Client: The target is a helix-turn-helix DNA binding domain protein from an unclassified Nyceiraevirus.

Target sequence: MRQLFITDQVRRARHLTVMMHCIIVIRMATAKLLTSTQAGLLIGKSSRTVIRLIEAGEIPVLGKLDGPNGPYVIQETDVVAYIDRAKASA

Starting minibinder: SKRERRIMQLVYYAALREKAKNPEGEVTVSMTVGDIEYRVEIMKDPNDPSKIKVIFYRIDLSDPNKPPERKEIILSKKEAEEKKERLERIFKNQ

The predicted pose of the binder on its target:
Amino acid sequence: MRQLFITDQVRRARHLTVMMHCIIVIRMATAKLLTSTQAGLLIGKSSRTVIRLIEAGEIPVLGKLDGPNGPYVIQETDVVAYIDRAKASA
Amino acid sequence: SKRERRIMQLVYYAALREKAKNPEGEVTVSMTVGDIEYRVEIMKDPNDPSKIKVIFYRIDLSDPNKPPERKEIILSKKEAEEKKERLERIFKNQ
């Protein structure tokens, strides 16, 4: 079952007659795109460390700004997912 | 400029990807580079729910009195998918 960003709460469990479960679609999904420097600020690491994480496959990349040698651009949600995984293994 | 066009194309691509995951909802994607925020919003067209409305913003954060630059277009579902694929080729093939 895929969960979009709807706040599903315990009291909503009573909506089981809405088959499968009550899926509350988030009407406004917001996302930020970050450079490696900006992602580093979020993680508490240098931009070089973020680049190493990207190249190791730990953080997915959306694309590069100025062609194949340009700076990486990544989604904030992918950085947060990395932080969550890193906390779980600590 | 070329750089600003590339930034907006990437924000647009990300917004189209997020909209595909959330066909019924509104999506906003942004990126701040220097003092400029590039933002794309996508929603159903209120006049034709089979289409989407895409709004592009360029916001000068250094001057709060300057109104954002704003442009909007309307796309069919087919046009949106075609644009997403074209942008994907740009950013995946470099």

Consultant: Every structure and binding effect here is a computed prediction, presumably a reasonable guess, but not a measurement.

Client: The binder's E18, in its first helix, hydrogen-bonds to target Q75. Does E18->L improve or worsen binding?

Consultant: It is predicted to improve it, and this candidate becomes the baseline. L18 gives up the hydrogen bond and rests against A29 and T30 on a target strand. Covering that surface with a nonpolar side chain is probably worth more than the polar contact.

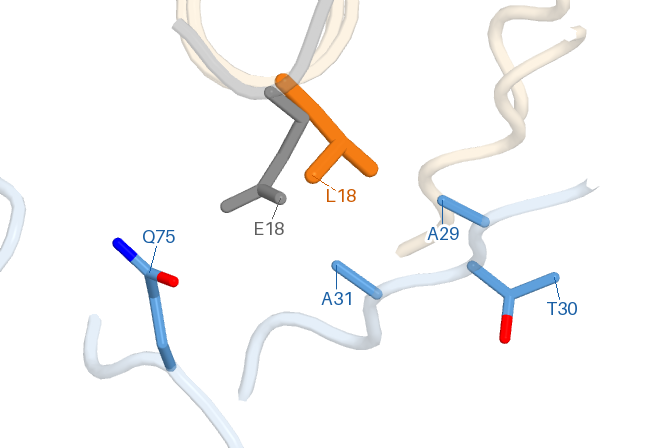
Binder swap E18->L near target A29, T30, A31 and Q75, with the old side chain gray, the new one orange and target residues blue. The close-ups each come from a single predicted structure, whose polar contacts are dashed; the description keeps to bonds found in a majority of the models.

Client: Predict the consequence of R3->N, L18->Y and E26->G together. Binder R3 forms a salt bridge with target D66, L18 touches A29 and T30, and E26, in the binder's first strand, pairs its backbone with target R27 and A29.

Consultant: Probably much weaker engagement, so the baseline stays. N3 only grazes target L65 and D66, Y18 shifts to A31 and hydrogen-bonds to Q75, and G26 keeps the pairing. The lost salt bridge, the bulky ring or glycine's flexibility could each contribute.

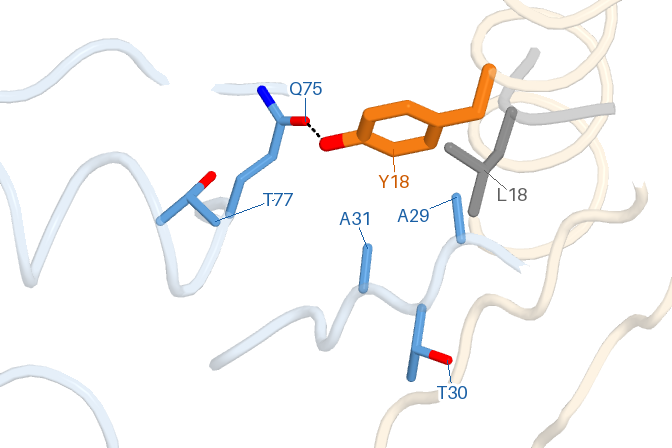
Binder swap L18->Y beside target A29, T30, A31, Q75 and T77.

Client: What verdict would you give R3->E, A14->L and N22->H? Binder R3 has its salt bridge to target D66, A14 sits against target L33, and N22, in a loop, just brushes target A29.

Consultant: Very unfavourable; predicted binding drops sharply. No reliable docked arrangement emerges, so I can't describe new contacts. Glutamate might repel D66 and leucine might crowd L33, but neither effect is isolated.

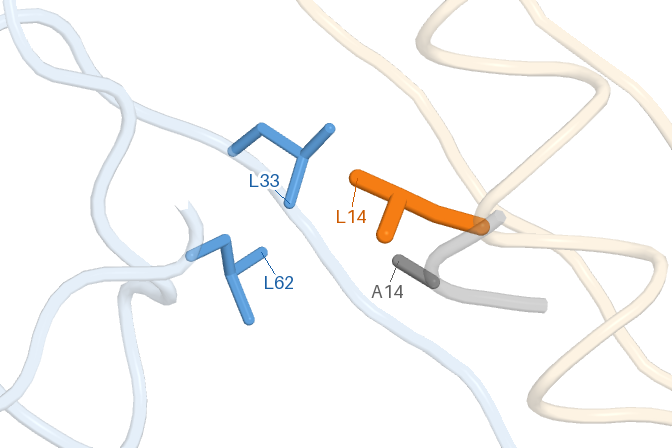
Binder swap A14->L with target L33 and L62.

Client: V29, in the binder's first strand, lies against target A31 and L33. Can you tell me whether V29->R helps or hurts?

Consultant: It is expected to hurt badly, and the binder's placement becomes uncertain. A long, charged side chain is probably hard to accommodate against those two nonpolar residues.

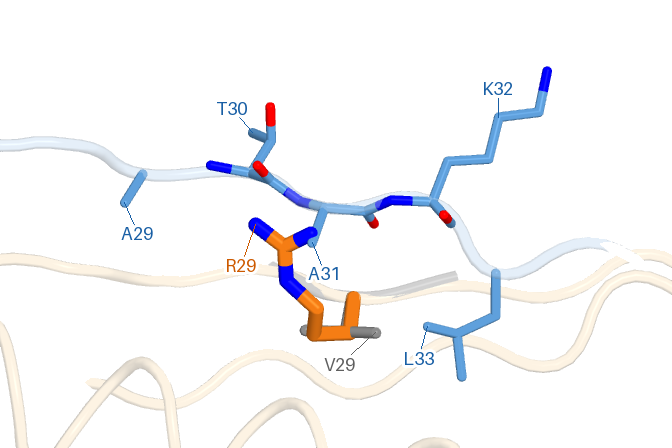
Binder swap V29->R, laid onto the baseline's pose, with target A29 through L33.

Client: What would the opposite charge, V29->E, do at that same contact with target A31 and L33?

Consultant: Probably much weaker engagement too, again without a dependable pose. Since both charges fare poorly, the likely problem is burying any charge here. Valine also suits a strand better than glutamate does.

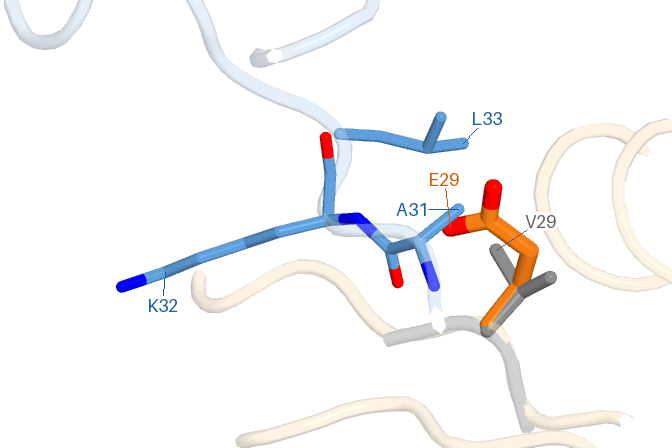
Binder swap V29->E, laid onto the baseline's pose, with target A31, K32 and L33.

Client: What is your verdict on A14->V alone, where the binder's alanine meets target L33?

Consultant: Unfavourable; modelled binding goes down. V14 still touches L33, so the contacts don't explain the loss. The space may be tight, and valine, which branches close to the backbone, is less comfortable in a helix than alanine.

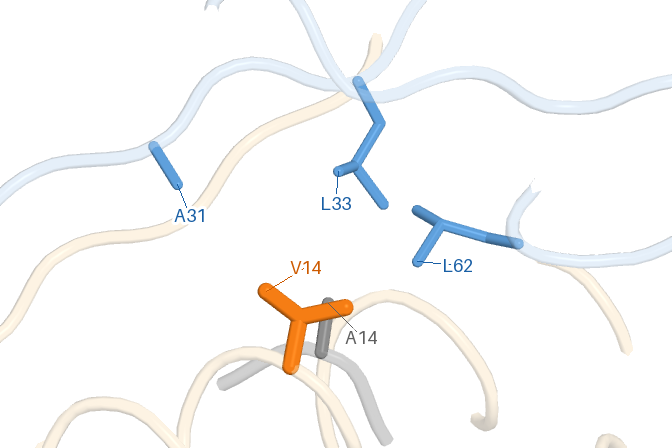
Binder swap A14->V among target A31, L33 and L62.

Client: Binder L18 rests on target A29 and T30. Does L18->Y by itself improve or worsen binding?

Consultant: It worsens predicted binding greatly. Y18 trades those contacts for A31 and a hydrogen bond to Q75. Binder V11 also gains contact with target L33, and binder N22 bonds to the backbone of target I26, yet these don't compensate. The ring probably cannot settle where leucine does, and this swap alone could account for the earlier loss alongside R3->N and E26->G.

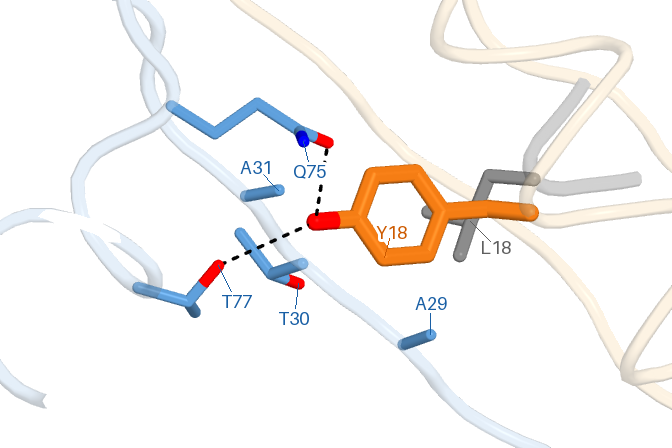
Binder swap L18->Y on its own, with target A29, T30, A31, Q75 and T77.

Client: Predict the consequence of putting something smaller against target A29 and T30, with L18->V.

Consultant: Probably far weaker engagement. V18 hardly reaches A29 and loses T30. Being nonpolar is apparently not enough; leucine seems to have the length and shape for this gap.

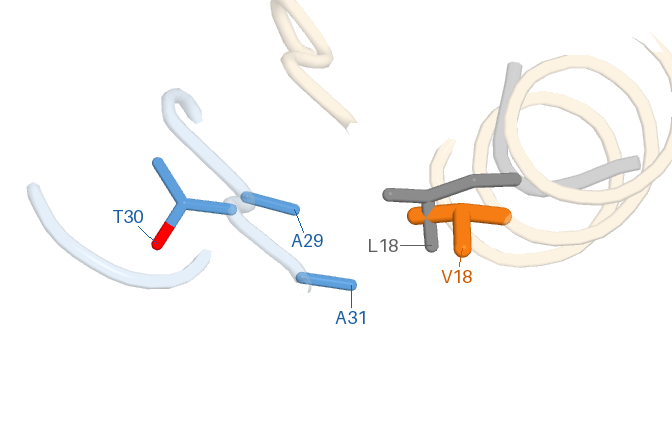
Binder swap L18->V facing target A29, T30 and A31.

Client: I7, in the binder's first helix, contacts L65 in a target loop. How would you judge I7->L?

Consultant: Neutral; computed binding is about flat, and the swap isn't kept. L7 still meets L65, while binder M31 picks up target L34 and T35 without evident benefit. Two similarly sized nonpolar side chains appear to serve equally well.

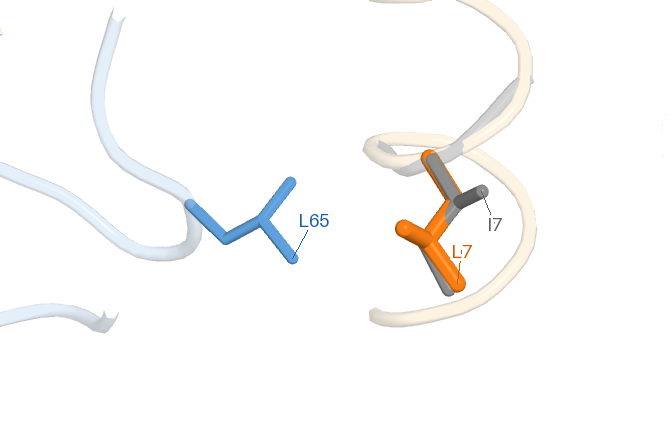
Binder swap I7->L next to target L65.

Client: Back at binder V29, against target A31 and L33, is V29->I better or worse for binding?

Consultant: Worse, in the prediction, though less damaging than either charge. I29 keeps both contacts, but binder L18 loses target T30. The extra carbon may nudge the neighbouring helix, suggesting that size matters here as well as polarity.

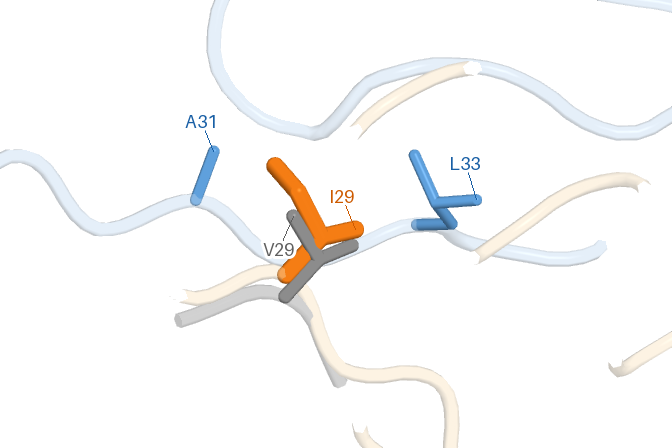
Binder swap V29->I against target A31 and L33.

Client: What follows from E26->I, S30->Y and K83->R together? Binder E26 pairs through its backbone with target R27 and A29, and S30 does so with A31 and L33. K83, in the second helix, has no lasting target contact.

Consultant: Probably stronger engagement, and all three swaps enter the baseline. The pairing holds, Y30 lies across target T30, A31 and K32, and R83 stays out of contact. Binder R6 gains a hydrogen bond to target L65's backbone, M31 reaches target T35 and Q94 reaches target K64, while L18 loses T30. The ring's extra coverage is a plausible reason, as is the liking of isoleucine and tyrosine for strands, but no single swap can take the credit.

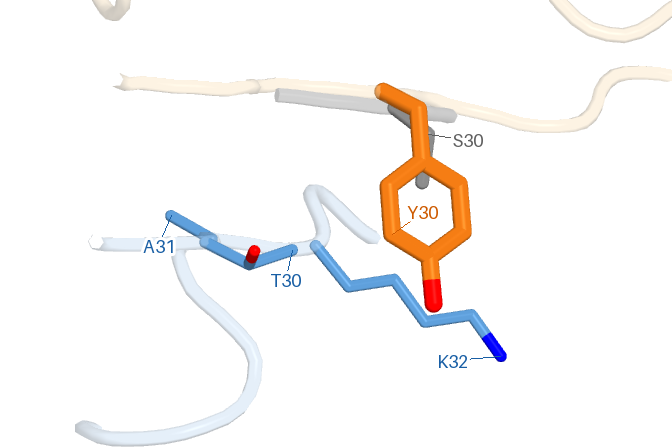
Binder swap S30->Y alongside target T30, A31 and K32.

Client: What verdict would you give R3->S, I26->E and Y30->E? Binder R3 bridges to target D66, I26 and Y30 pair with the target strand, and Y30 also covers T30, A31 and K32.

Consultant: Unfavourable; expected binding falls. S3 makes a hydrogen bond to D66 in place of the salt bridge. Both glutamates keep the pairing and E26 touches target M28, but E30's side chain meets only K32. Binder L18 regains T30. Losing the ring's coverage may matter, though the other swaps could too.

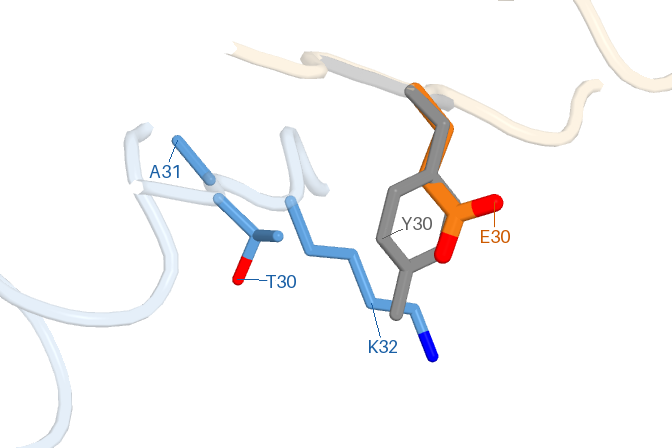
Binder swap Y30->E with target T30, A31 and K32.

Client: R6, in the binder's first helix, leans on target L65 and hydrogen-bonds to its backbone. Does R6->H improve or worsen binding?

Consultant: Neither; it looks neutral in the prediction, so R6 stays. H6 moves both kinds of contact to target D66, and binder R3 also presses against D66. One grip on this loop seems to substitute for another.

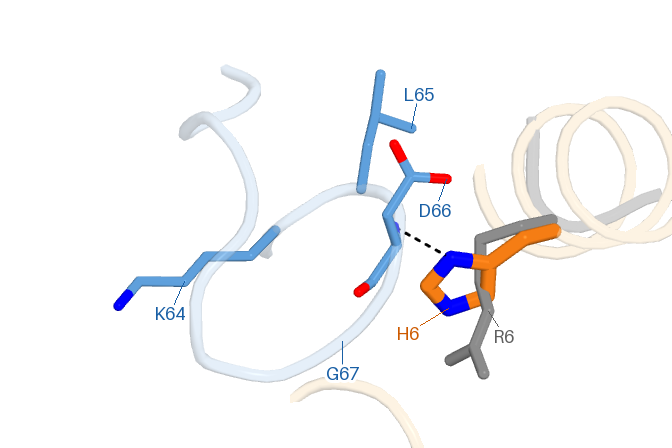
Binder swap R6->H by target K64, L65, D66 and G67.

Client: Predict the consequence of R6->F, replacing that arginine on target L65 with a side chain that cannot form its hydrogen bond.

Consultant: Probably no real change in engagement, and the baseline stands. F6 simply rests on target D66. Neither the charge nor the hydrogen bond appears essential at this position.

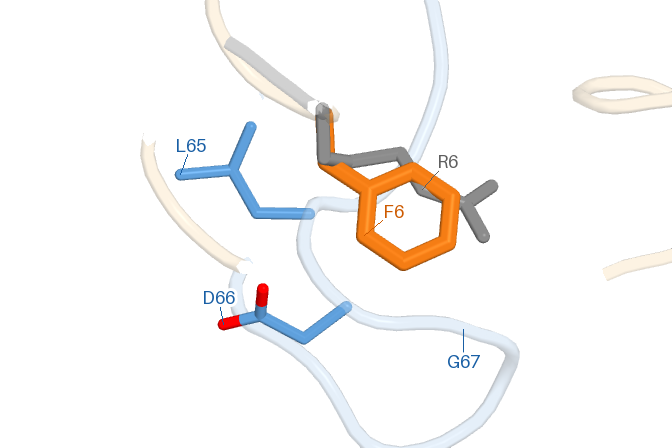
Binder swap R6->F by target L65, D66 and G67.

Client: How would you rate V11->F, L18->W and T28->V? Binder V11 scarcely meets target L33, L18 touches A29, and T28 pairs its backbone with A29 and A31.

Consultant: Strongly unfavourable; predicted binding plunges, and no convincing complex forms. Two large rings may overfill the space between the binder's helix and the target. Tryptophan is a suspect, given tyrosine's result at 18, but the three swaps can't be separated.

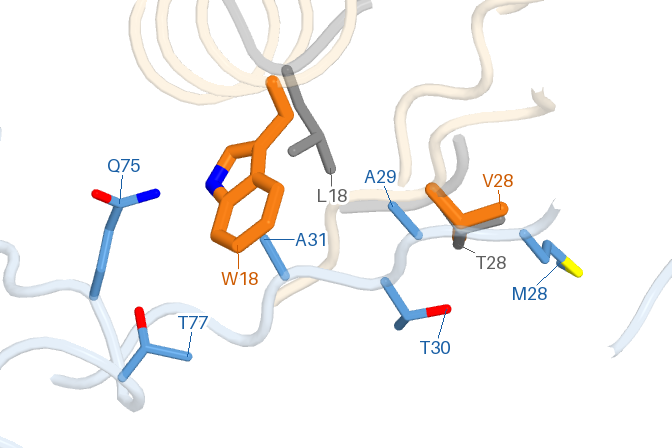
Binder swaps T28->V and L18->W near target M28, A29, T30, A31, Q75 and T77.

Client: L10, in the binder's first helix, contacts target L62 and V73. Can you tell me whether L10->M improves or worsens binding?

Consultant: It is predicted to improve it, and the swap is kept. M10 holds V73 and reaches P71 instead of L62. Binder R17 gains a hydrogen bond to target L62's backbone, T28 touches target T30, and I90 pairs its backbone with target D66. Meanwhile, R3's salt bridge, R6's hydrogen bond and I7's contact with L65 disappear. Flexible methionine may fit this nonpolar patch better and let the interface resettle.

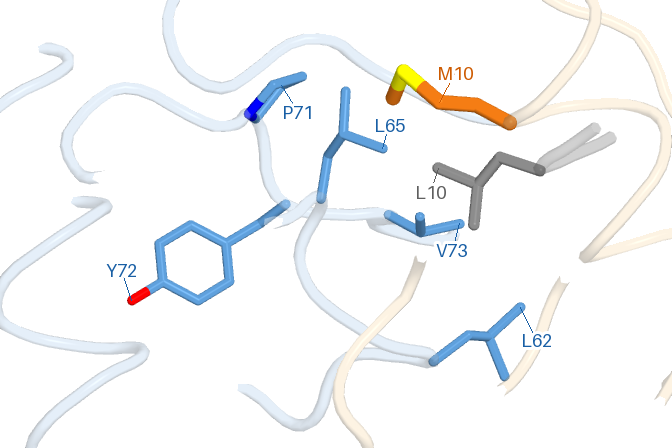
Binder swap L10->M among target L62, L65, P71, Y72 and V73.

Client: Which design comes out best overall?

Consultant: That candidate, carrying L10->M, E18->L, E26->I, S30->Y and K83->R. Its predicted binding is far better than the starting design's, and its interface is modelled with confidence.

Final sequence: SKRERRIMQMVYYAALRLKAKNPEGIVTVYMTVGDIEYRVEIMKDPNDPSKIKVIFYRIDLSDPNKPPERKEIILSKKEAEERKERLERIFKNQ

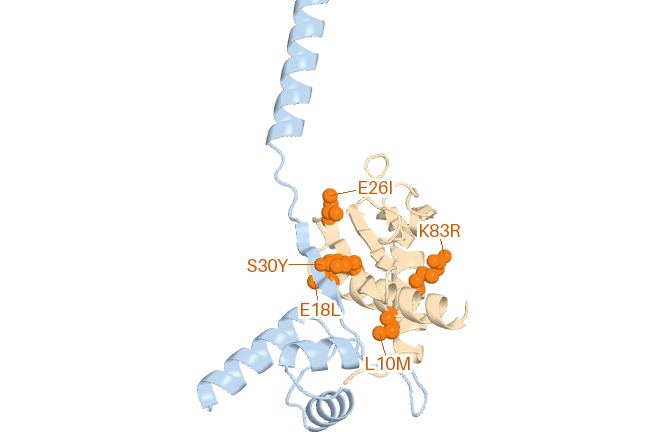
The whole final complex, with the target pale blue, the binder pale orange and side chains that differ from the start as orange spheres.

Client: So what does this target want from a binder?

Consultant: The predictions favor a strand, binder positions 26 to 30, paired with the target's backbone from R27 to L33. Binder M31 adds contact with target L33 and T35, and T32 hydrogen-bonds to Q38. Valine does best of the residues tried at 29, against target A31 and L33. Isoleucine at 26 and tyrosine at 30 are favored, though only as part of a group.

Along the helix, they favor closely fitted nonpolar side chains: methionine at 10 for target P71 and V73, small alanine at 14 for L33, and leucine at 18, although its direct contacts fade in the final model. Binder Y13 and R17 cover target L62, while I90, F91, K92 and Q94 hold the target loop from V61 to D66. Positions 6 and 7 tolerate the alternatives tried.

They argue against charge or extra bulk at 29, valine at 14, and either tyrosine or valine at 18. Beyond the backbone pairing, a snug fit appears to count for more than any one side-chain hydrogen bond or salt bridge.